# Side-chain substitutions in a nanobody designed against a PIN domain nuclease

The binder covered a largely helical surface of a PIN domain nuclease from a Gammaproteobacteria bacterium, where a hydrophobic patch lay beside acidic side chains. All structures and effects described here were computed, not measured experimentally.

Target sequence: MKTVVIDTNALISFLTDRNPEQQDKIASLLQDAAELRITVLIHHHVLSEFVYVLDSIYEIPKTSINAMISDLAEMPGIEFISSLDVATLLSLWPESVADYGDAMIVSASLAVKGSVIATFDKNLRKSLSRLNLNTFKMS

Starting nanobody: QVQLVESGGGLVRTGGSLRLSCAASGSISSLPPMKWYRQAPGLQREWIATIFILGSTLYASSVEGRFTGSRENEETVYLYLNNLEPEDTAVYYCEVLDTSTREKYWGQGTQVTVSS

Folding the sequences together gives this model.
């Protein structure tokens, strides 16, 4: 069973209509998780960024964001993680991974053997390639 | 209190279609995700769809491609059942979570019967 670490932009692409193609791809990923074909890990940093974007940019009511996260938390195959390996994080950021949030995601993925990262972000994908790390193939 | 009412069930032949609806009333948070479940005779309740606040949906693989969920507004969702088979015969329920109380509310269910 594959383990996938999802980044913030991928999660937002599912829950908004900003990019229908990306939305469909993440819907397939989350359906696989709901059916226990994969495990999707949501790092607490991703959750924090997710809440900020929905609240501050999309102006979605906080009670609605709570309900959305509650539904995600009840899905089989979705797990929230809070790992923090400061030594690994600092070894990645900023030299190998320029964005701090991305470095948190990469560090979290390295702590879970066999995990891969699901992202649409071109810069993060380039960083993963330079690190000889695979991304999850979406579709 | 939150109240949910499912409707739209009925008797239909194999290959037929139905539209189920779920209407919420009472003290419910705006734009809640709503879920659809079903329970066939002698089986456990089965998740079949989640309709999120902005209309994005997830489906169980058993119904993907045949069922389509949509959100009409903050209190009403639909589930379109297409290409129905006898195995789809069940009582269909909707569910919502009240985030302030952390209580789940279920409707009474609506019966769908698919004949050969």
């Amino acid at each position: 069973m594959k383990t996938v670490v999802i980044d913030t932009n991928a999660l937002i692409s599912f829950l908004t209509d900003r990019n229908p193609e990306q939305q469909d791809k993440i819907a397939s990923l989350l359906q696989d998780a709901a059916e226990l074909r994969i495990t999707v890990l949501i790092h607490h940093h991703v959750l924090s960024e997710f809440v900020y974007v929905l609240d501050s940019i999309y102006e979605i009511p906080k009670t609605s964001i709570n309900a959305m996260i509650s539904d995600l938390a009840e899905m089989p195959g979705i797990e929230f993680i809070s790992s923090l390996d400061v030594a690994t994080l600092l070894s990645l950021w900023p030299e190998s991974v320029a964005d701090y949030g991305d470095a948190m995601i990469v560090s979290a993925s390295l702590a879970v053997k066999g995990s891969v990262i699901a992202t649409f972000d071109k810069n993060l994908r380039k960083s993963l390639s330079r690190l000889n790390l695979n991304t999850f193939k979406m579709s | 209190q939150v109240q949910l009412v499912e409707s739209g069930g009925g008797l239909v032949r194999t290959g037929g279609s139905l539209r189920l609806s779920c209407a919420a009333s009472g003290s419910i948070s705006s734009l809640p995700p709503m879920k659809w479940y079903r329970q066939a005779p002698g089986l456990q309740r089965e998740w079949i769809a989640t309709i999120f606040i902005l209309g994005s949906t997830l489906y169980a693989s058993s119904v993907e491609g045949r069922f389509t969920g949509s959100r009409e507004n903050e209190e009403t969702v639909y589930l379109y059942l297409n290409n129905l088979e006898p195995e789809d015969t069940a009582v269909y329920y909707c569910e919502v979570l009240d985030t302030s109380t952390r209580e789940k509310y279920w409707g009474q269910g609506t019966q769908v019967t698919v004949s050969s």

Residues are numbered sequentially along each chain, not by an antibody scheme. Initially, the binder's CDR2 lay on the hydrophobic patch around target Phe14, Leu15, Leu30, Met68 and Met75. CDR1 and CDR3 faced the helix carrying target Ala67, Ser70, Asp71 and Glu74, while the framework reached target Gln31 and Glu35. Every substitution was made in the binder, on the running best.

## 1. Lys104→His

With Lys104→His, the predicted affinity for the target rose. This CDR3 position exchanged a salt bridge with target Glu74 for a hydrogen bond to the same residue. Since histidine is mostly uncharged, a full positive charge was apparently unnecessary here. The mutant became the running best.

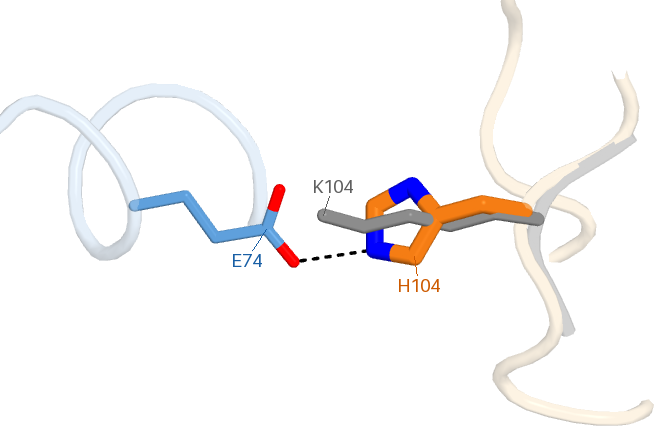
Lys104→His beside target Glu74, with the old side chain in gray, the new one in orange and target residues in blue. Each close-up shows one of several predicted models, with close polar atoms joined by dashes; the text goes by what most predictions agree on, which may be fewer bonds.

## 2. Leu97→Arg

Swapping in Leu97→Arg left a much weaker predicted binder. The CDR3 leucine had only grazed target Ser70, and the mutant could not be placed confidently on the target. Arginine might seem suited to the nearby acids, but no contacts were available to explain the result. Leucine was retained.

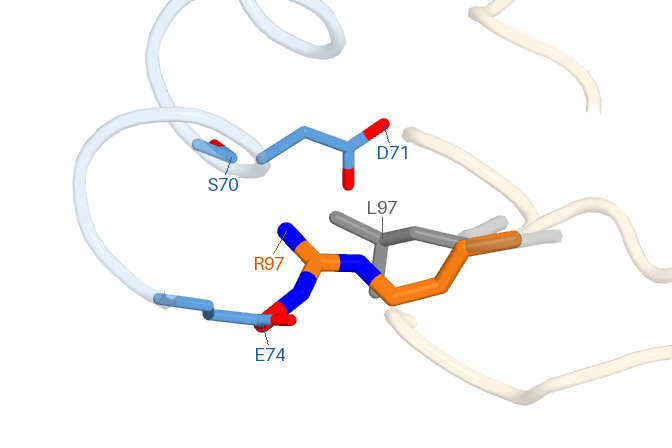
Leu97→Arg near target Ser70, Asp71 and Glu74.

## 3. Pro33→Ala + Leu97→Arg + Arg102→Ser

Pro33→Ala + Leu97→Arg + Arg102→Ser improved the modelled affinity. In CDR1, Pro33 had rested against target Ala67, Met68 and Asp71. Alanine kept the Asp71 contact and added a backbone hydrogen bond to it, plausibly through the amide hydrogen that proline lacks. Arg97 now formed a salt bridge with target Glu74 and a hydrogen bond to the backbone of target Ser70. Ser102, in CDR3, gave up the arginine's hydrogen bonds to target Asn66 and Ser70. Elsewhere, CDR2 gained packing, while binder Lys35 lost its salt bridge to target Asp71.

The effect of Arg97 evidently depended on its companions, although their contributions could not be separated. All three were carried forward.

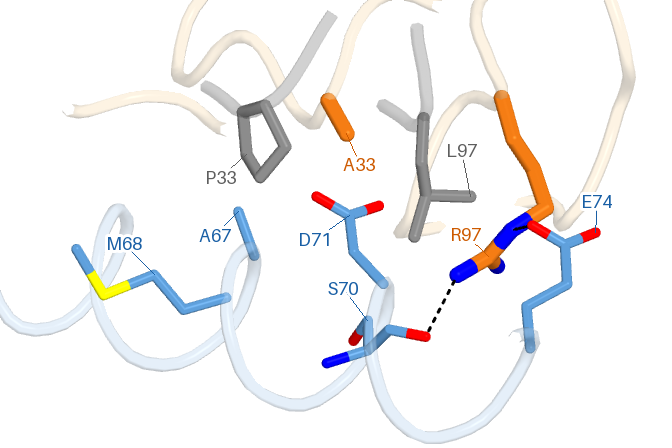
Pro33→Ala and Leu97→Arg with target Ala67, Met68, Ser70, Asp71 and Glu74.

## 4. Arg97→Thr

Checked in silico, Arg97→Thr looked like a downgrade. Threonine scarcely reached target Glu74, and the salt bridge and the bond to target Ser70 disappeared. Binder His104 also lost its hydrogen bond to Glu74, and binder Thr99 its packing on target Ala67. In this background, arginine's reach and charge appeared to help hold CDR3 against the helix, and it stayed.

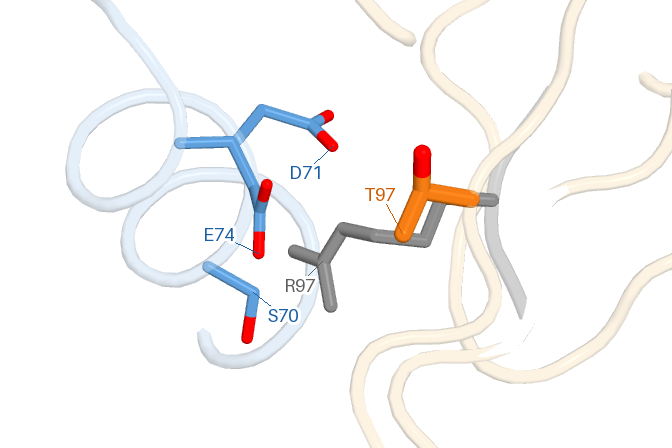
Arg97→Thr near target Ser70, Asp71 and Glu74.

## 5. Leu58→His

Leu58→His seemed strongly unfavorable to predicted binding. The CDR2 leucine had nestled among target Phe14, Ala27, Leu30, Gln31 and Met75, whereas the mutant yielded no reliable complex. A polar ring was probably ill suited to this mostly hydrophobic site, and it was discarded.

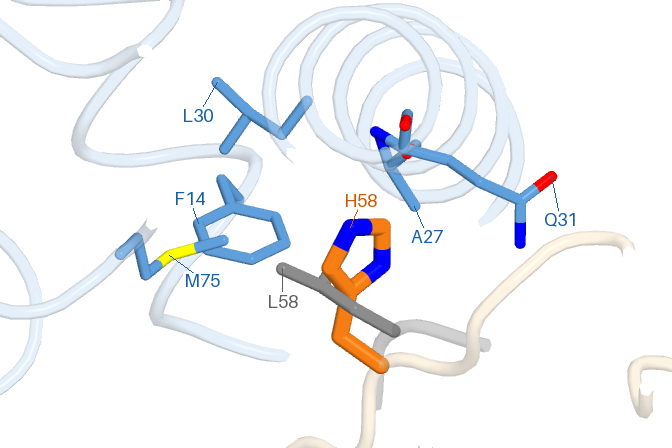
Leu58→His among target Phe14, Ala27, Leu30, Gln31 and Met75.

## 6. Tyr59→Ile

With Tyr59→Ile, the computed affinity stayed about where it was. This CDR2 residue bonded to target Gln31 through its backbone, which isoleucine did equally well, so the aromatic ring appeared dispensable. Binder Trp47 gained packing on target Glu35, while binder Leu58 lost contact with Gln31. The running best kept tyrosine.

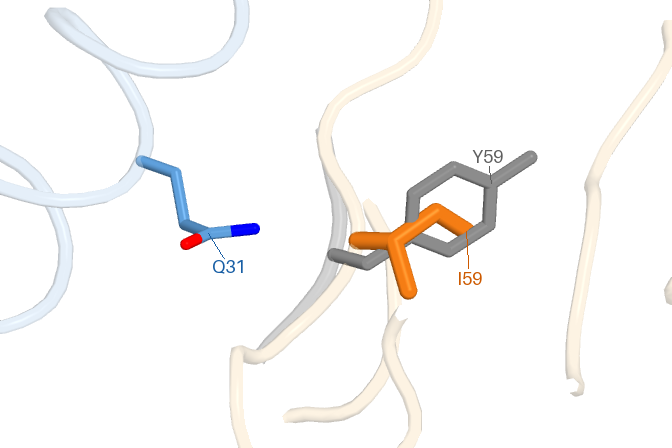
Tyr59→Ile beside target Gln31.

## 7. Ala33→Phe + Thr57→Ala + Arg97→Ile

Introducing Ala33→Phe + Thr57→Ala + Arg97→Ile produced a far weaker predicted binder, with no dependable placement on the target. Phenylalanine may have crowded target Asp71, and isoleucine could not replace arginine's salt bridge to target Glu74. Thr57, in CDR2, had merely brushed target Ala27 and Gln31. No single cause could be isolated, and none of the three was kept.

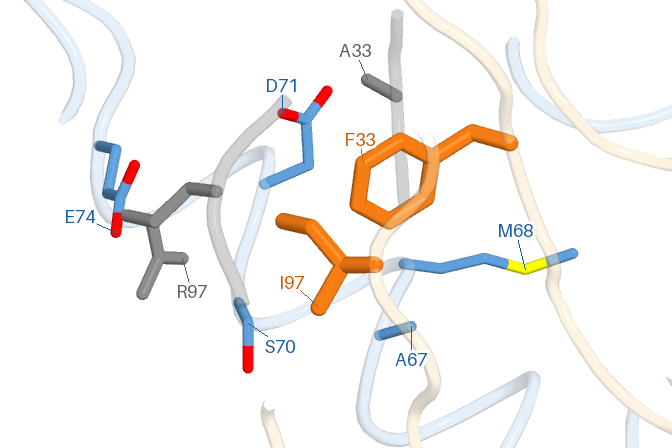
Ala33→Phe and Arg97→Ile with target Ala67, Met68, Ser70, Asp71 and Glu74.

## 8. Thr99→Glu

Thr99→Glu weakened the modelled affinity. The CDR3 threonine had touched target Ala67 and Ser70; glutamate kept only Ala67, although binder Ile53 gained packing on target Ser64. A negative charge near an already acidic helix may have been the cost. Threonine remained.

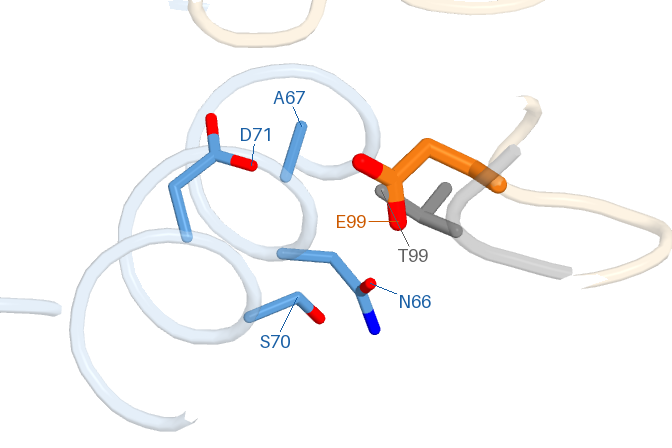
Thr99→Glu near target Asn66, Ala67, Ser70 and Asp71.

## 9. Ser30→Arg

In the calculations, Ser30→Arg looked like a severe downgrade and was not adopted. The CDR1 serine had lightly touched target Ala67, and arginine found no stable partner. Binder Glu95 also came close to target Glu74, suggesting repulsion, but the contacts did not fully explain so large a loss.

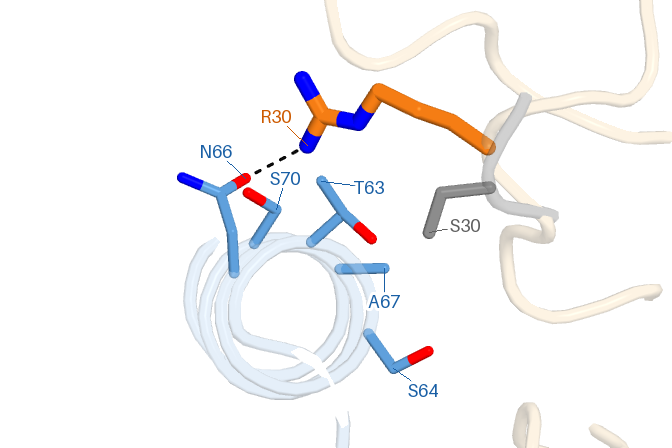
Ser30→Arg near target Thr63, Ser64, Asn66, Ala67 and Ser70.

## 10. Pro32→Gly

Pro32→Gly appeared highly favorable to predicted binding. The CDR1 proline had packed against target Ala67, whereas glycine only skimmed Ala67 and Asp71. The gains lay elsewhere: binder Arg97 added a salt bridge to target Asp71 and packing on Ser70, and binder Ile53 met target Ser64, although binder Thr99 lost its Ser70 contact. Removing the rigid ring may have let the loops settle more closely. This mutant became the running best.

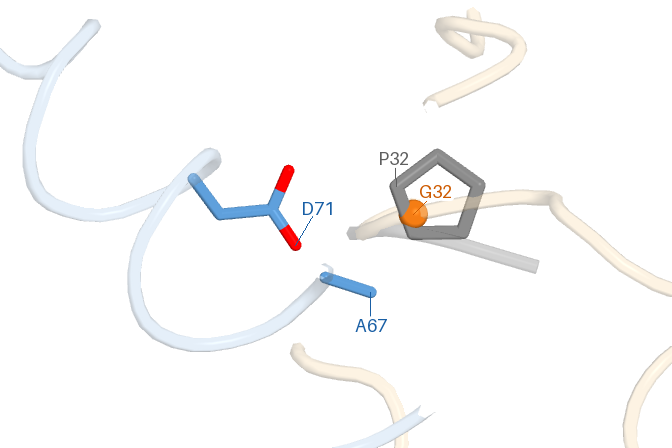
Pro32→Gly beside target Ala67 and Asp71.

## 11. Thr99→Ser

With Thr99→Ser, the predicted affinity was essentially unchanged. Serine still contacted target Ala67, consistent with a small neutral residue being sufficient. Binder Arg97 lost its Asp71 salt bridge and Ser70 packing on the target, so those contacts alone probably did not explain the benefit of Gly32. Threonine was kept.

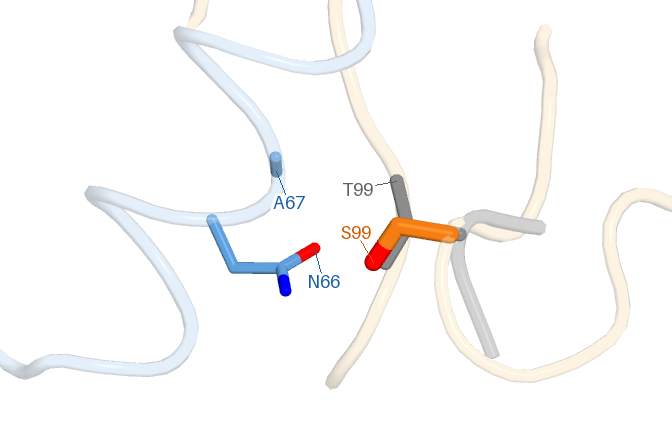
Thr99→Ser beside target Asn66 and Ala67.

## 12. Leu31→Tyr + Phe52→Pro + Leu54→Phe

Swapping in Leu31→Tyr + Phe52→Pro + Leu54→Phe left a much poorer predicted binder, for which no confident complex emerged. In CDR2, Phe52 had covered target Phe14, Leu15 and Asp71, and Leu54 had rested on target Met68. Leu31, in CDR1, had been marginal at target Ala67. Proline may have removed aromatic packing and distorted the loop, but either new aromatic ring could also have interfered. The set was dropped.

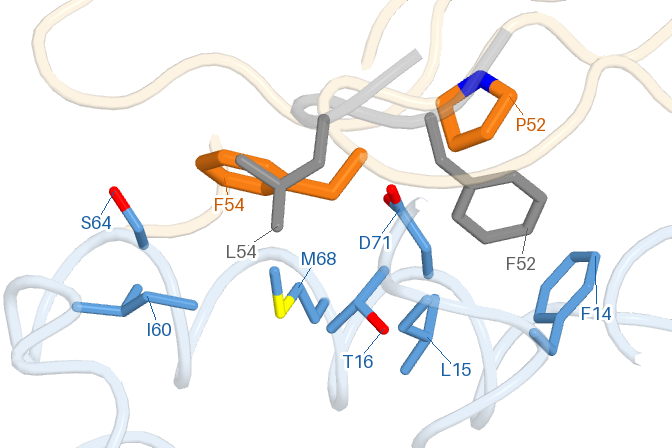
Leu54→Phe and Phe52→Pro with target Phe14, Leu15, Thr16, Ile60, Ser64, Met68 and Asp71.

## 13. Ser56→Asn + Tyr59→Phe + Arg97→Lys

Ser56→Asn + Tyr59→Phe + Arg97→Lys sharply weakened the computed affinity. In CDR2, Asn56 packed on target Phe14 and Leu15 but lost serine's hydrogen bond to the Phe14 backbone. Phe59 preserved the backbone bond to target Gln31. Lys97 retained the salt bridge to target Glu74 but lost Ser70 and Asp71, perhaps because its amine cannot span partners as a guanidinium group can. Binder Phe52 and Ile53 also lost some packing. The damage could not be apportioned, and the running best stood.

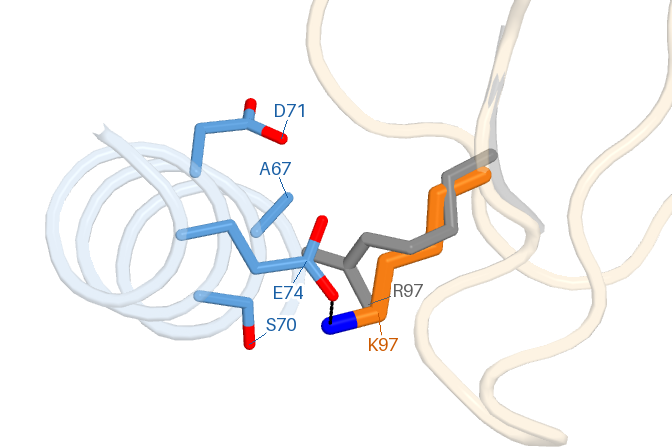
Arg97→Lys near target Ala67, Ser70, Asp71 and Glu74.

## 14. Ala33→Asn + Leu58→Val + Tyr59→Phe

Assessed computationally, Ala33→Asn + Leu58→Val + Tyr59→Phe looked like a major downgrade. Asn33 added a hydrogen bond to target Asp71, while binder Arg97 lost its salt bridge to that residue and its packing on target Ser70. The shorter Val58 no longer reached target Ala27, and Phe59 kept its backbone bond. Competition for Asp71 or an underfilled hydrophobic site may have contributed, but neither was isolated. The mutant was set aside.

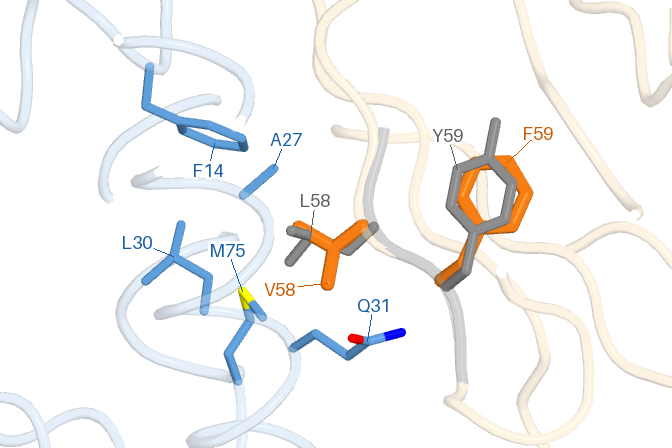
Leu58→Val and Tyr59→Phe with target Phe14, Ala27, Leu30, Gln31 and Met75.

## 15. Leu58→Ile

Leu58→Ile seemed inconsequential for predicted binding. Isoleucine lost contact with target Leu30 but retained Phe14, Ala27, Gln31 and Met75. Preserving aliphatic character and volume apparently sufficed, and leucine stayed in place.

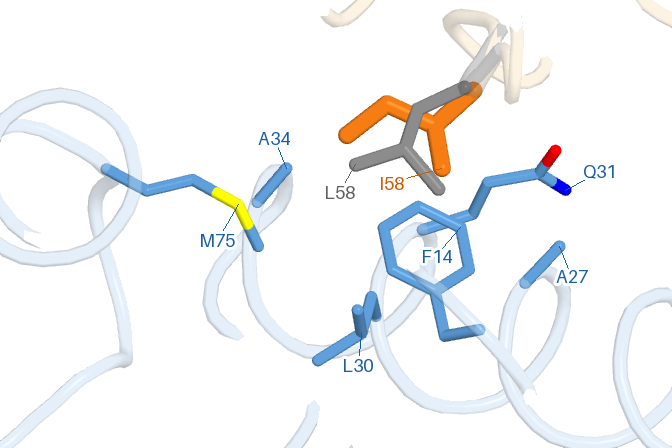
Leu58→Ile among target Phe14, Ala27, Leu30, Gln31, Ala34 and Met75.

## The resulting design and the target's preferences

The best design was mutant 10, carrying Pro32→Gly + Pro33→Ala + Leu97→Arg + Arg102→Ser + Lys104→His. It was predicted to bind far better than the starting nanobody, with a confidently modelled interface.

Final nanobody: QVQLVESGGGLVRTGGSLRLSCAASGSISSLGAMKWYRQAPGLQREWIATIFILGSTLYASSVEGRFTGSRENEETVYLYLNNLEPEDTAVYYCEVRDTSTSEHYWGQGTQVTVSS

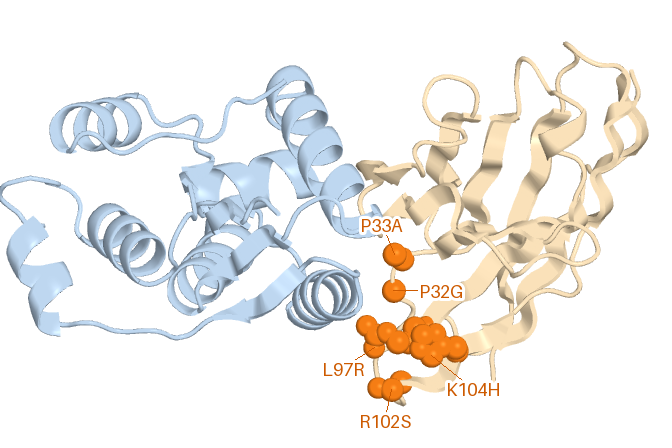
The final complex, with the target in pale blue, the binder in pale orange and side chains differing from the start as orange spheres.

On the hydrophobic patch, the predictions favored leucine or isoleucine at binder position 58, supported by binder Phe52, Ile53 and Leu54, with Ser56 bonding to the backbone of target Phe14. Binder position 59 acted through its backbone and tolerated isoleucine. Framework Ser61 and Glu64 supplied hydrogen bonds to target Glu35 and Gln31, respectively, but were never varied.

Along the acidic helix, the predictions favored small CDR1 residues, Gly32 and Ala33, with binder Lys35, Arg97 and His104 converging on target Glu74, and threonine or serine at binder position 99. They argued against histidine at 58, glutamate at 99, arginine at 30 and shortening Arg97 to threonine. Positive charge was not sufficient in itself: Arg97 was favored only once Ala33 and Ser102 accompanied it.